# Recognizing the exposed aromatic surface of a sulfur relay protein

Exposed aromatic rings flanked by charges pose a double problem: a binder must cover the rings without stranding polar groups away from water. Here that site belonged to a TusE/DsrC/DsvC family sulfur relay protein from Peptococcaceae, and its partner was a 70-residue minibinder. None of these binders was made or assayed; all structures and outcomes were computed.

Target sequence: MSRFNILGSQIRRHYLYLGAICVEDEKIWQEMTECILTKEGIDPITPRHREIMAFLRQYYLERQRSPSVREICAQTNSTSGDFFALFSDWPHTLFVINSIVSQVLGIPFWHTEQD

Starting binder: NYSDEQLDLRQVLFDAVISLYPPETREEARAILKDAGKDGIPPLNAILKSKKLQEAAKAELKKVIAEIQQ

Backbone model:
């Protein structure tokens, strides 16, 4: 099976609806989440970013839903201030998380193209 | 900075707003936003200002905000 081209997000206004494989395959998950984080201006991607993305993946595998910000903070030992510093202030950071979760669900990724 | 209650409210409001665009979830999303009432207006205005929100979703969100404030 050919590897999905996660860098398809470089193609303007195209969706990558990978479905469950993007959460089930750890390598695809890592590549997808880092691509989306980088596109959203999060650079460099730190070990803490990866830790929180791994938590998001594991939570989704166990519960079949995304955790809330409060659940993320409680279970990763983060304050809300620390969490938003990593990913930008609310509401932008939730748009970022939603972009990631949309790939798992196969729901269209939607946001206004910048520039 | 946010209390647990403020985080919970913001999570519910954000999830509802992104559910305004698909026809399948729009009416449930609208009901959730209206149930939040006037306490939801400041965070909904912050979402409304986001570049990430598509114009069709902005239009629906503006309608709901107006309905809460009437």
């Amino acid at each position: 099976m050919s590897r999905f081209n996660i860098l398809g997000s470089q193609i303007r206004r195209h969706y990558l609806y990978l479905g469950a494989i993007c959460v089930e395959d750890e390598k695809i998950w890592q590549e997808m989440t880092e691509c989306i984080l980088t596109k959203e201006g999060i650079d460099p991607i730190t070990p803490r970013h990866r830790e929180i993305m791994a938590f998001l993946r594991q939570y989704y595998l166990e519960r079949q839903r995304s955790p809330s910000v409060r659940e993320i903070c409680a279970q990763t030992n983060s304050t809300s201030g620390d969490f938003f510093a990593l990913f930008s202030d609310w509401p932008h950071t939730l748009f970022v998380i939603n972009s990631i979760v949309s790939q798992v669900l196969g729901i269209p990724f939607w946001h206004t193209e910048q520039d | 900075n946010y209390s647990d209650e403020q985080l919970d409210l913001r999570q519910v409001l954000f999830d509802a707003v992104i559910s305004l665009y698909p026809p399948e979830t729009r009416e449930e999303a609208r009901a959730i936003l209206k149930d939040a009432g006037k306490d939801g207006i400041p965070p909904l205005n912050a979402i409304l200002k986001s570049k990430k929100l598509q114009e069709a979703a902005k239009a629906e969100l503006k309608k709901v905000i107006a309905e809460i404030q009437q």

The binder's first helix ran past the target's Arg70, Phe84, Trp90 and Phe95. Its third helix and the following loop met the target's Trp90, Pro91, Phe95, Glu40 and Trp110. Every mutation below was in the binder.

## 1. R10L/Q54N

Arg10, in the first helix, lay against the target's Trp90, and the loop residue Gln54 against its Trp110. The calculation favored this mutant, which became the best design so far. Leu10 reached both Phe84 and Trp90 on the target, whereas Asn54 had no lasting contact. Leucine probably suited the rings better than a charged side chain, although neither mutation was examined alone.

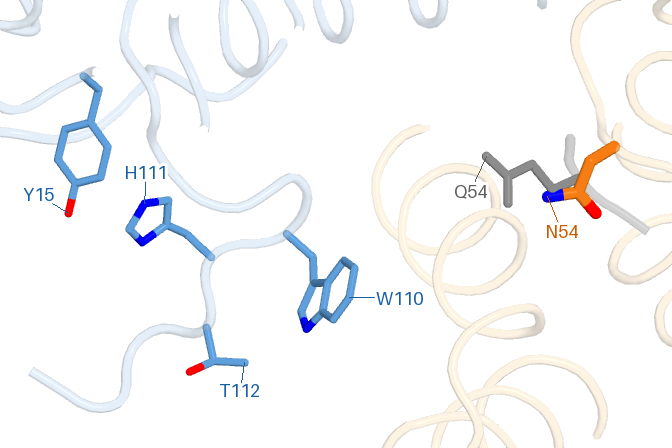
Q54N, with the old side chain gray, the new one orange, and target residues Tyr15, Trp110, His111 and Thr112 blue. Only one of the repeated predictions is pictured each time, with dashes for its possible hydrogen bonds; only those that persist from model to model count as bonds in the text.

## 2. N1K/L7Y

The terminal Asn1 hydrogen-bonded to the target's Ser80 and Gly81, while Leu7 in the first helix nestled among its Arg70, Ser80 and Phe84. The mutant was far inferior by the score, and no reliable binding geometry emerged. Tyrosine may have been too bulky for leucine's niche, or the terminal hydrogen bonds may have mattered.

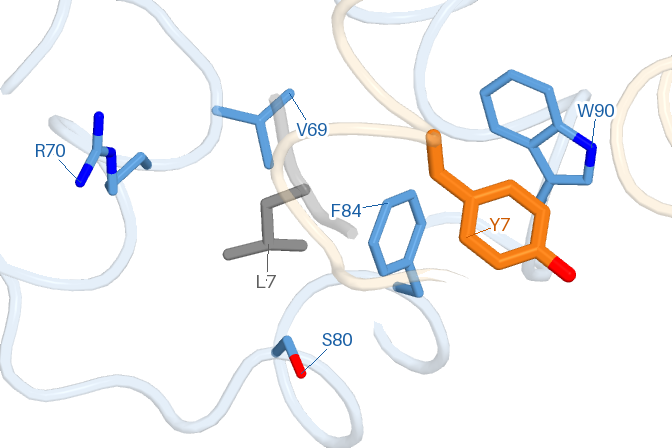
L7Y overlaid on the earlier pose, with target residues Arg70, Ser80 and Phe84.

## 3. N1Y/A46F

Aromatic rings replaced Asn1, the partner of target Ser80 and Gly81, and third-helix Ala46, which grazed target Trp90 and Pro91. The score was essentially unchanged, and neither mutation was kept. Phe46 covered the target's Asp89, Trp90 and Pro91, but Tyr1 only brushed Ser80, and binder Phe14 and Pro43 each lost an interaction with Trp90. Gains and losses may have cancelled.

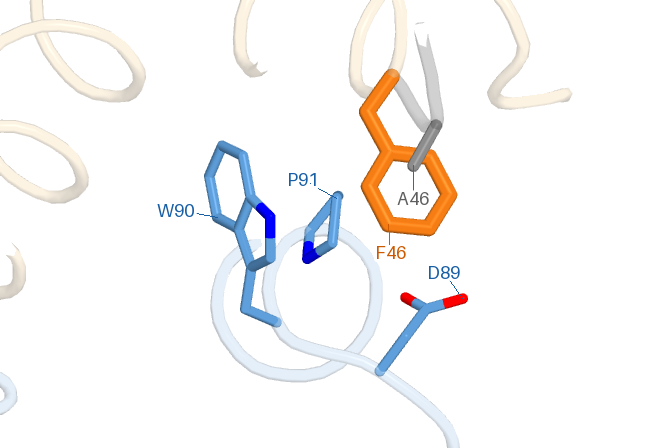
A46F beside target residues Asp89, Trp90 and Pro91.

## 4. L10V/Q11N

Leu10 touched the target's Phe84 and Trp90; neighboring Gln11 touched its Ser68 and hydrogen-bonded to the Val69 backbone. The calculation showed no clear preference, so the best design so far stood. Val10 retained only Trp90, while Asn11 preserved the hydrogen bond and added packing against Val69. The shorter amide apparently could do the same job.

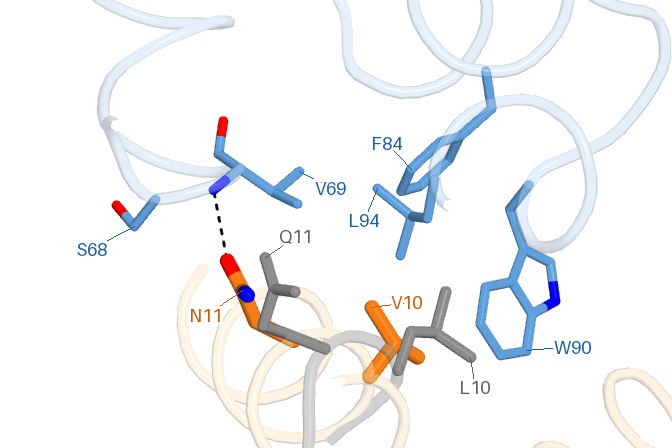
L10V/Q11N with target residues Ser68, Val69, Phe84 and Trp90.

## 5. L10P/A46E

Proline replaced Leu10 beside the target's Phe84 and Trp90, and glutamate replaced Ala46 at the edge of its Trp90 and Pro91. The pair was predicted to destabilize the complex severely. The binder could not be placed with confidence, plausibly because proline, lacking a backbone NH, disrupted the first helix.

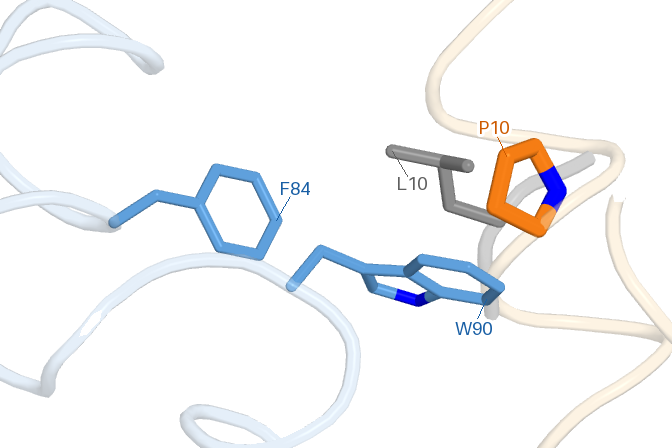
L10P beside target residues Phe84 and Trp90.

## 6. L10I/L53A

Leu10 spanned the target's Phe84 and Trp90, whereas the loop residue Leu53 only skimmed its Phe95. The calculation strongly disfavored the mutant and gave no dependable structure for the complex. Isoleucine's shape or the smaller loop side chain could have been responsible. Branching near the backbone was an incomplete explanation, since mutant 4 had tolerated valine.

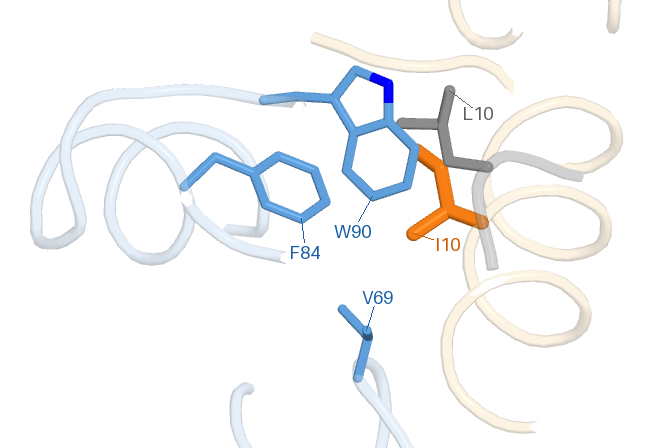
L10I with target residues Val69, Phe84 and Trp90.

## 7. D8W/K52F

Asp8, in the first helix, formed a salt bridge with target Arg70; the loop residue Lys52 formed another with target Glu40 and leaned on Phe95. By the score, the mutant was far inferior. The binder shifted, leaving Trp8 without a steady partner and Phe52 against the target's Glu40 and Val96. Losing both charge pairs was the likely cost.

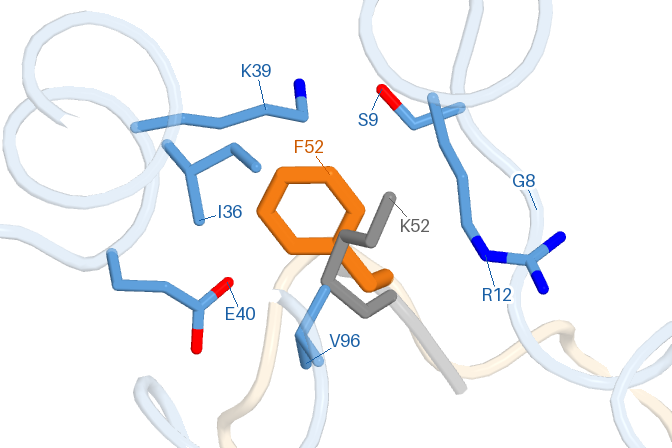
K52F, with the old binder overlaid on the new pose, near target residues Lys39, Glu40 and Val96.

## 8. I47Y/K52I

Ile47 in the third helix rested on the target's Trp90 and Pro91, and Lys52 engaged its Glu40 and Phe95. A large destabilization was predicted. Tyr47 kept the same partners and Ile52 met target Pro91 and Phe95, but the binder moved and the salt bridge vanished. Nonpolar contact seemingly could not replace the charge pair, though tyrosine's bulk may also have hurt.

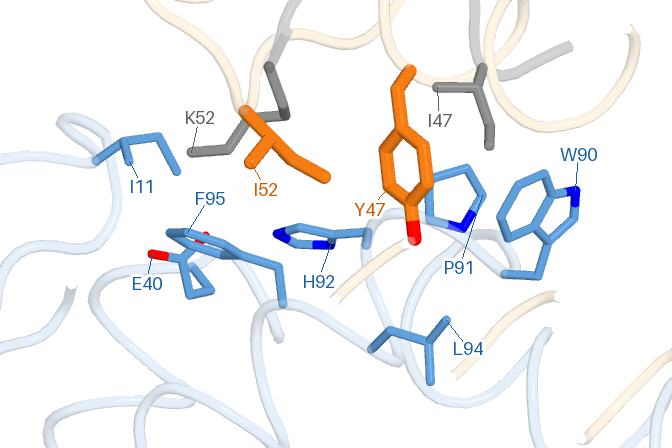
I47Y/K52I with target residues Glu40, Trp90, Pro91 and Phe95.

## 9. Q11Y/K52Y

Tyrosines replaced Gln11, which bonded to the target's Val69 backbone, and Lys52, which paired with its Glu40. The mutant was heavily disfavored by the calculation, and its placement was uncertain. Rigid phenol rings probably reproduced neither the amide's geometry nor the lysine's electrostatic attraction.

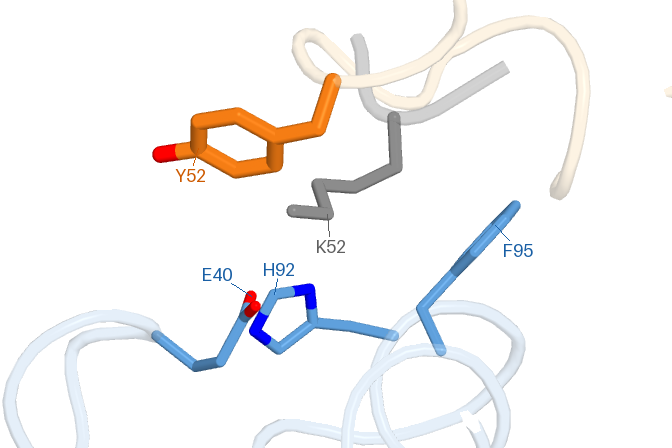
K52Y overlaid on the earlier pose, with target residues Glu40, His92 and Phe95.

## 10. L7R/L10E

Leu7 and Leu10, one helical turn apart, shared the target's Phe84 and also touched its Arg70 and Trp90, respectively. These mutations were predicted to destabilize the complex greatly. No trustworthy arrangement resulted. Burying charges on this patch would presumably be costly, and Arg7 might also have repelled the target's Arg70.

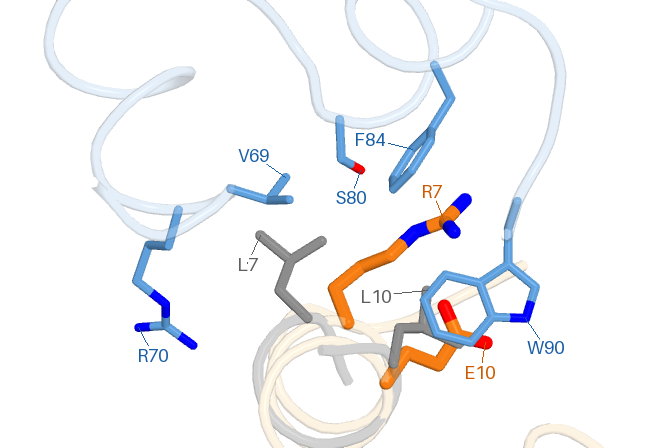
L7R/L10E with target residues Arg70, Ser80, Phe84 and Trp90.

## 11. D8N/L10I

Asp8 paired with the target's Arg70, and Leu10 lay on its Phe84 and Trp90. The mutant proved far inferior by the score, with no well-defined binding mode. Although both mutations were conservative, asparagine removed a charge and isoleucine moved a branch point; either could have explained the result.

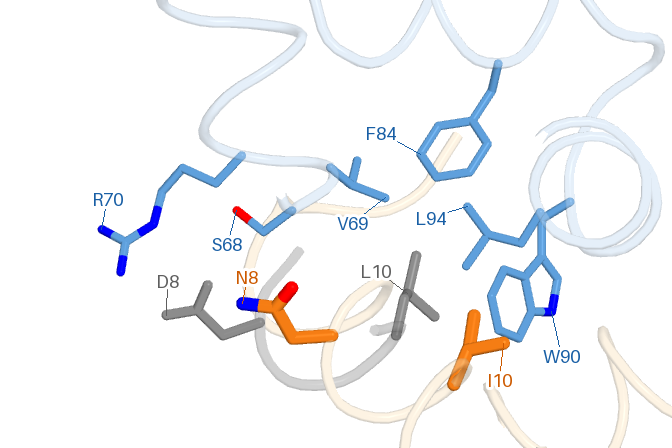
D8N/L10I overlaid on the earlier pose, with target residues Arg70, Phe84 and Trp90.

## 12. D8W/F14I

This mutant altered Asp8, the partner of target Arg70, and Phe14, whose ring projected from the first helix among target Trp90, Leu94, Phe95 and Asn98. The calculation disfavored it sharply and could not position it reliably. Besides the lost charge, isoleucine probably failed to fill the space left by the ring.

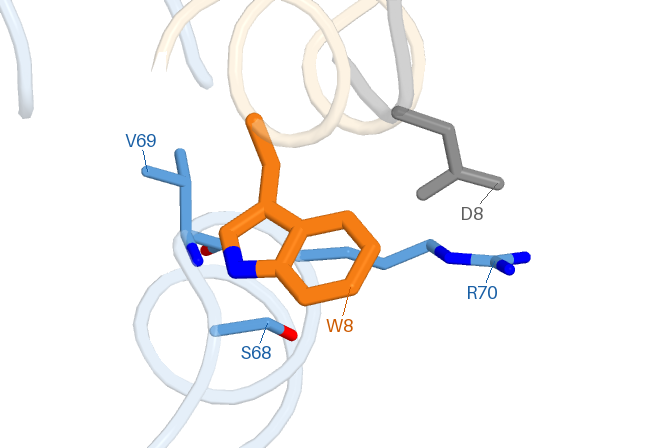
D8W overlaid on the earlier pose, with target residues Ser68, Val69 and Arg70.

## 13. A46E/E55P

Ala46 made only glancing contact with the target's Trp90 and Pro91, and Glu55 in the fourth helix had no steady partner. The mutant was superior by the score and became the best design so far. Glu46 both lay against Trp90 and hydrogen-bonded to it, plausibly through the indole NH. Pro55 stayed off the interface but may have stiffened the binder, so the credit could not be divided. The result also pointed to Pro10 as the liability in mutant 5.

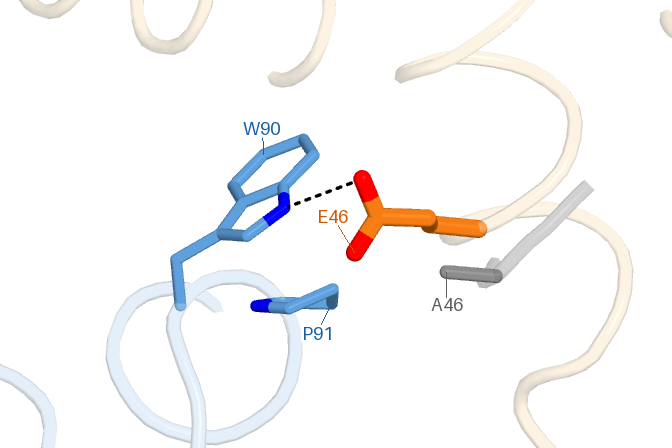
A46E beside target residues Trp90 and Pro91.

## 14. I18V/S19F

Late in the first helix, Ile18 lightly touched the target's Asn98, while Ser19 had no persistent contact. The pair was predicted to destabilize the complex. Val18 met target Trp110, Phe19 found no partner, and binder Leu53 lost its contact with target Phe95. These modest changes did not clearly explain the decline.

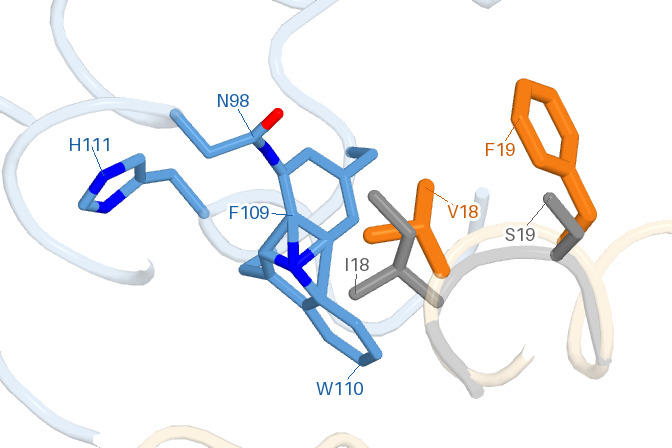
I18V/S19F with target residues Asn98, Phe109, Trp110 and His111.

## 15. L7N/K52L

Leu7 sat among the target's Arg70, Ser80 and Phe84, and Lys52 reached its Glu40 and Phe95. The calculation strongly disfavored this combination, yielding no credible bound geometry. A polar amide in a nonpolar niche and a hydrocarbon facing a carboxylate were both likely mismatches.

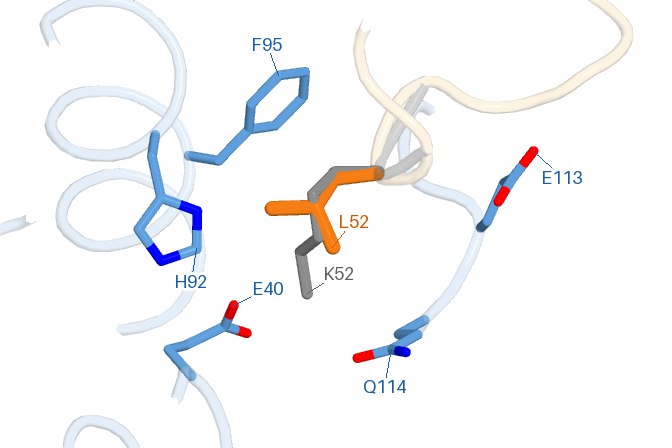
K52L overlaid on the earlier pose, with target residues Glu40, His92 and Phe95.

## 16. D8Q/Y21T

Asp8 bridged to the target's Arg70, and the loop residue Tyr21 rested on its Trp110. By the score, the mutant was inferior. Gln8 scarcely reached Arg70, and Thr21 made no stable contact, suggesting a cost from the missing salt bridge, the missing aromatic contact, or both.

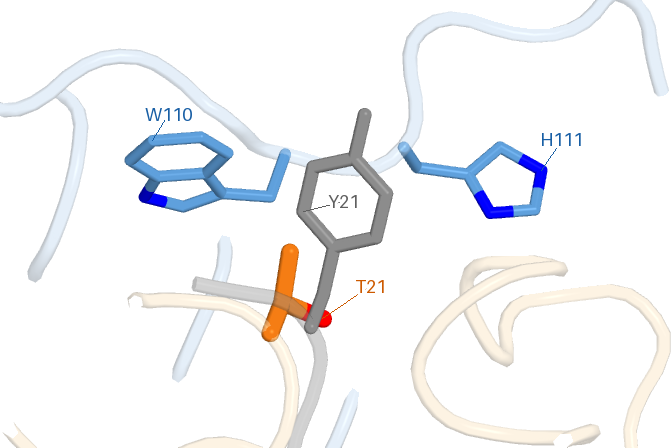
Y21T beside target residues Trp110 and His111.

## 17. F14A/L20V

Phe14 fitted against the target's Leu94, Phe95 and Asn98, whereas Leu20, at the end of the first helix, lay outside the interface. Severe destabilization was predicted, and the bound orientation was unresolved. Removing the ring was the likelier cause, although Val20 could have disturbed the binder's own fold.

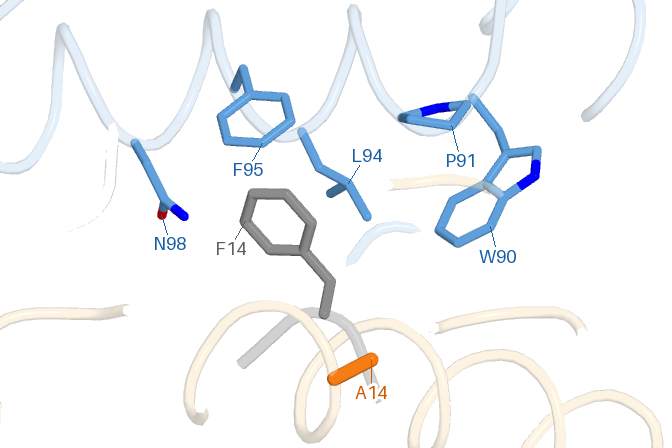
F14A overlaid on the earlier pose, with target residues Trp90, Leu94, Phe95 and Asn98.

## 18. N1S/I18V

Asn1 hydrogen-bonded to the backbone of target Gly81, and Ile18 grazed target Asn98. The mutant was far inferior by the score. Ser1 merely brushed the target's Ser80 and Gly81, while Val18 kept the faint Asn98 contact. The lost hydrogen bond may have contributed, but the contacts did not account for so large an effect.

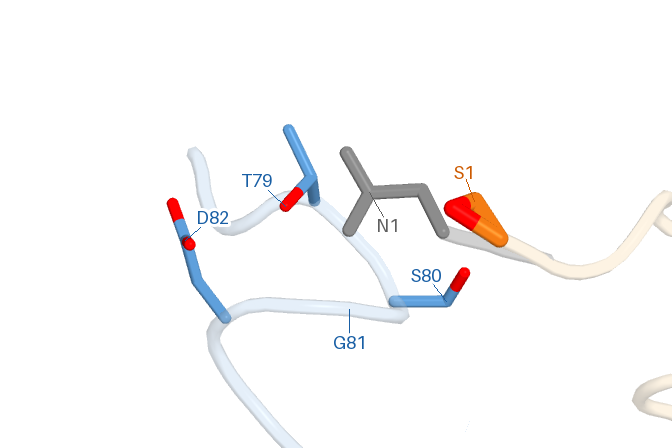
N1S with target residues Thr79, Ser80, Gly81 and Asp82.

## 19. I18V/E46K

Ile18 lay just within reach of the target's Asn98, and Glu46 hydrogen-bonded to its Trp90. The calculation disfavored the mutant by a wide margin. The binder shifted, with Val18 skimming target Trp110 and Lys46 lying on Trp90 and Pro91 without the hydrogen bond. Lysine's inability to accept that bond may have mattered, but every mutant containing Val18 had fared poorly.

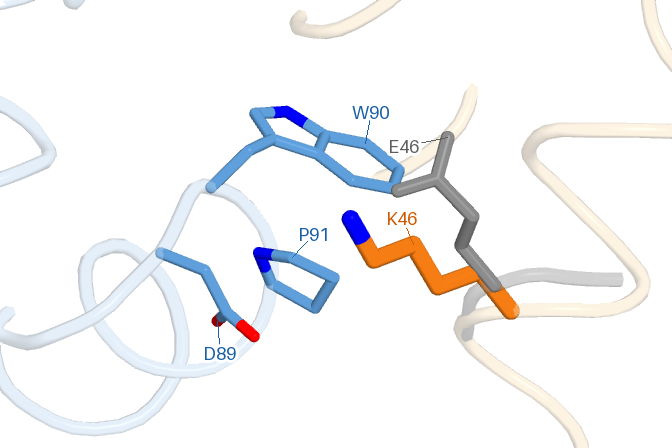
E46K beside target residues Asp89, Trp90 and Pro91.

## What the target asked of a binder

The best design overall was mutant 13, carrying R10L/A46E/Q54N/E55P. It was far superior to the starting binder by the score, and its interface was predicted with confidence.

Final binder: NYSDEQLDLLQVLFDAVISLYPPETREEARAILKDAGKDGIPPLNEILKSKKLNPAAKAELKKVIAEIQQ

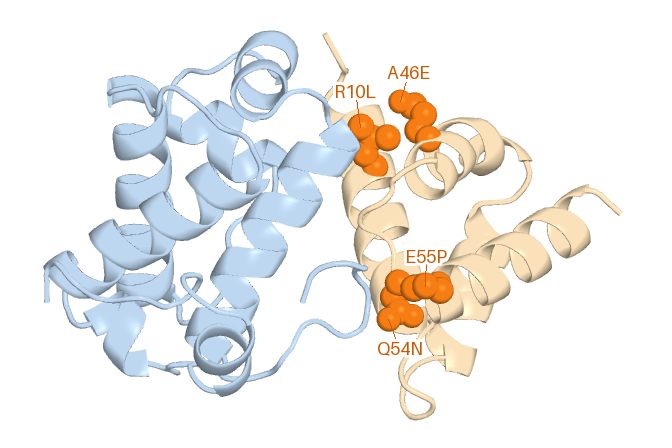
The final complex, with the target pale blue, the binder pale orange, and side chains that differ from the start as orange spheres.

The predictions favored a nonpolar stripe along the binder's first helix: Leu7 and Leu10 over the target's Phe84 and Trp90, and Phe14 against its Leu94 and Phe95. The binder's Tyr2, Tyr21, Pro43, Ile47 and Leu53 extended this cover of the target's rings.

Around that core, they favored matched polar partners: the binder's acidic Asp4 and Asp8 for target Arg70, Lys52 for target Glu40, amides at positions 1 and 11 for the target backbone, and a hydrogen-bond acceptor, Glu46, for target Trp90.

They disfavored mutants that removed the charge at binder position 8 or 52, shrank Phe14 or Ile18, put polar groups at position 7 or 10, or placed proline or isoleucine at 10. Adding an aromatic ring never improved a mutant. Because mutations always came in pairs, these preferences for individual residues remained inferences.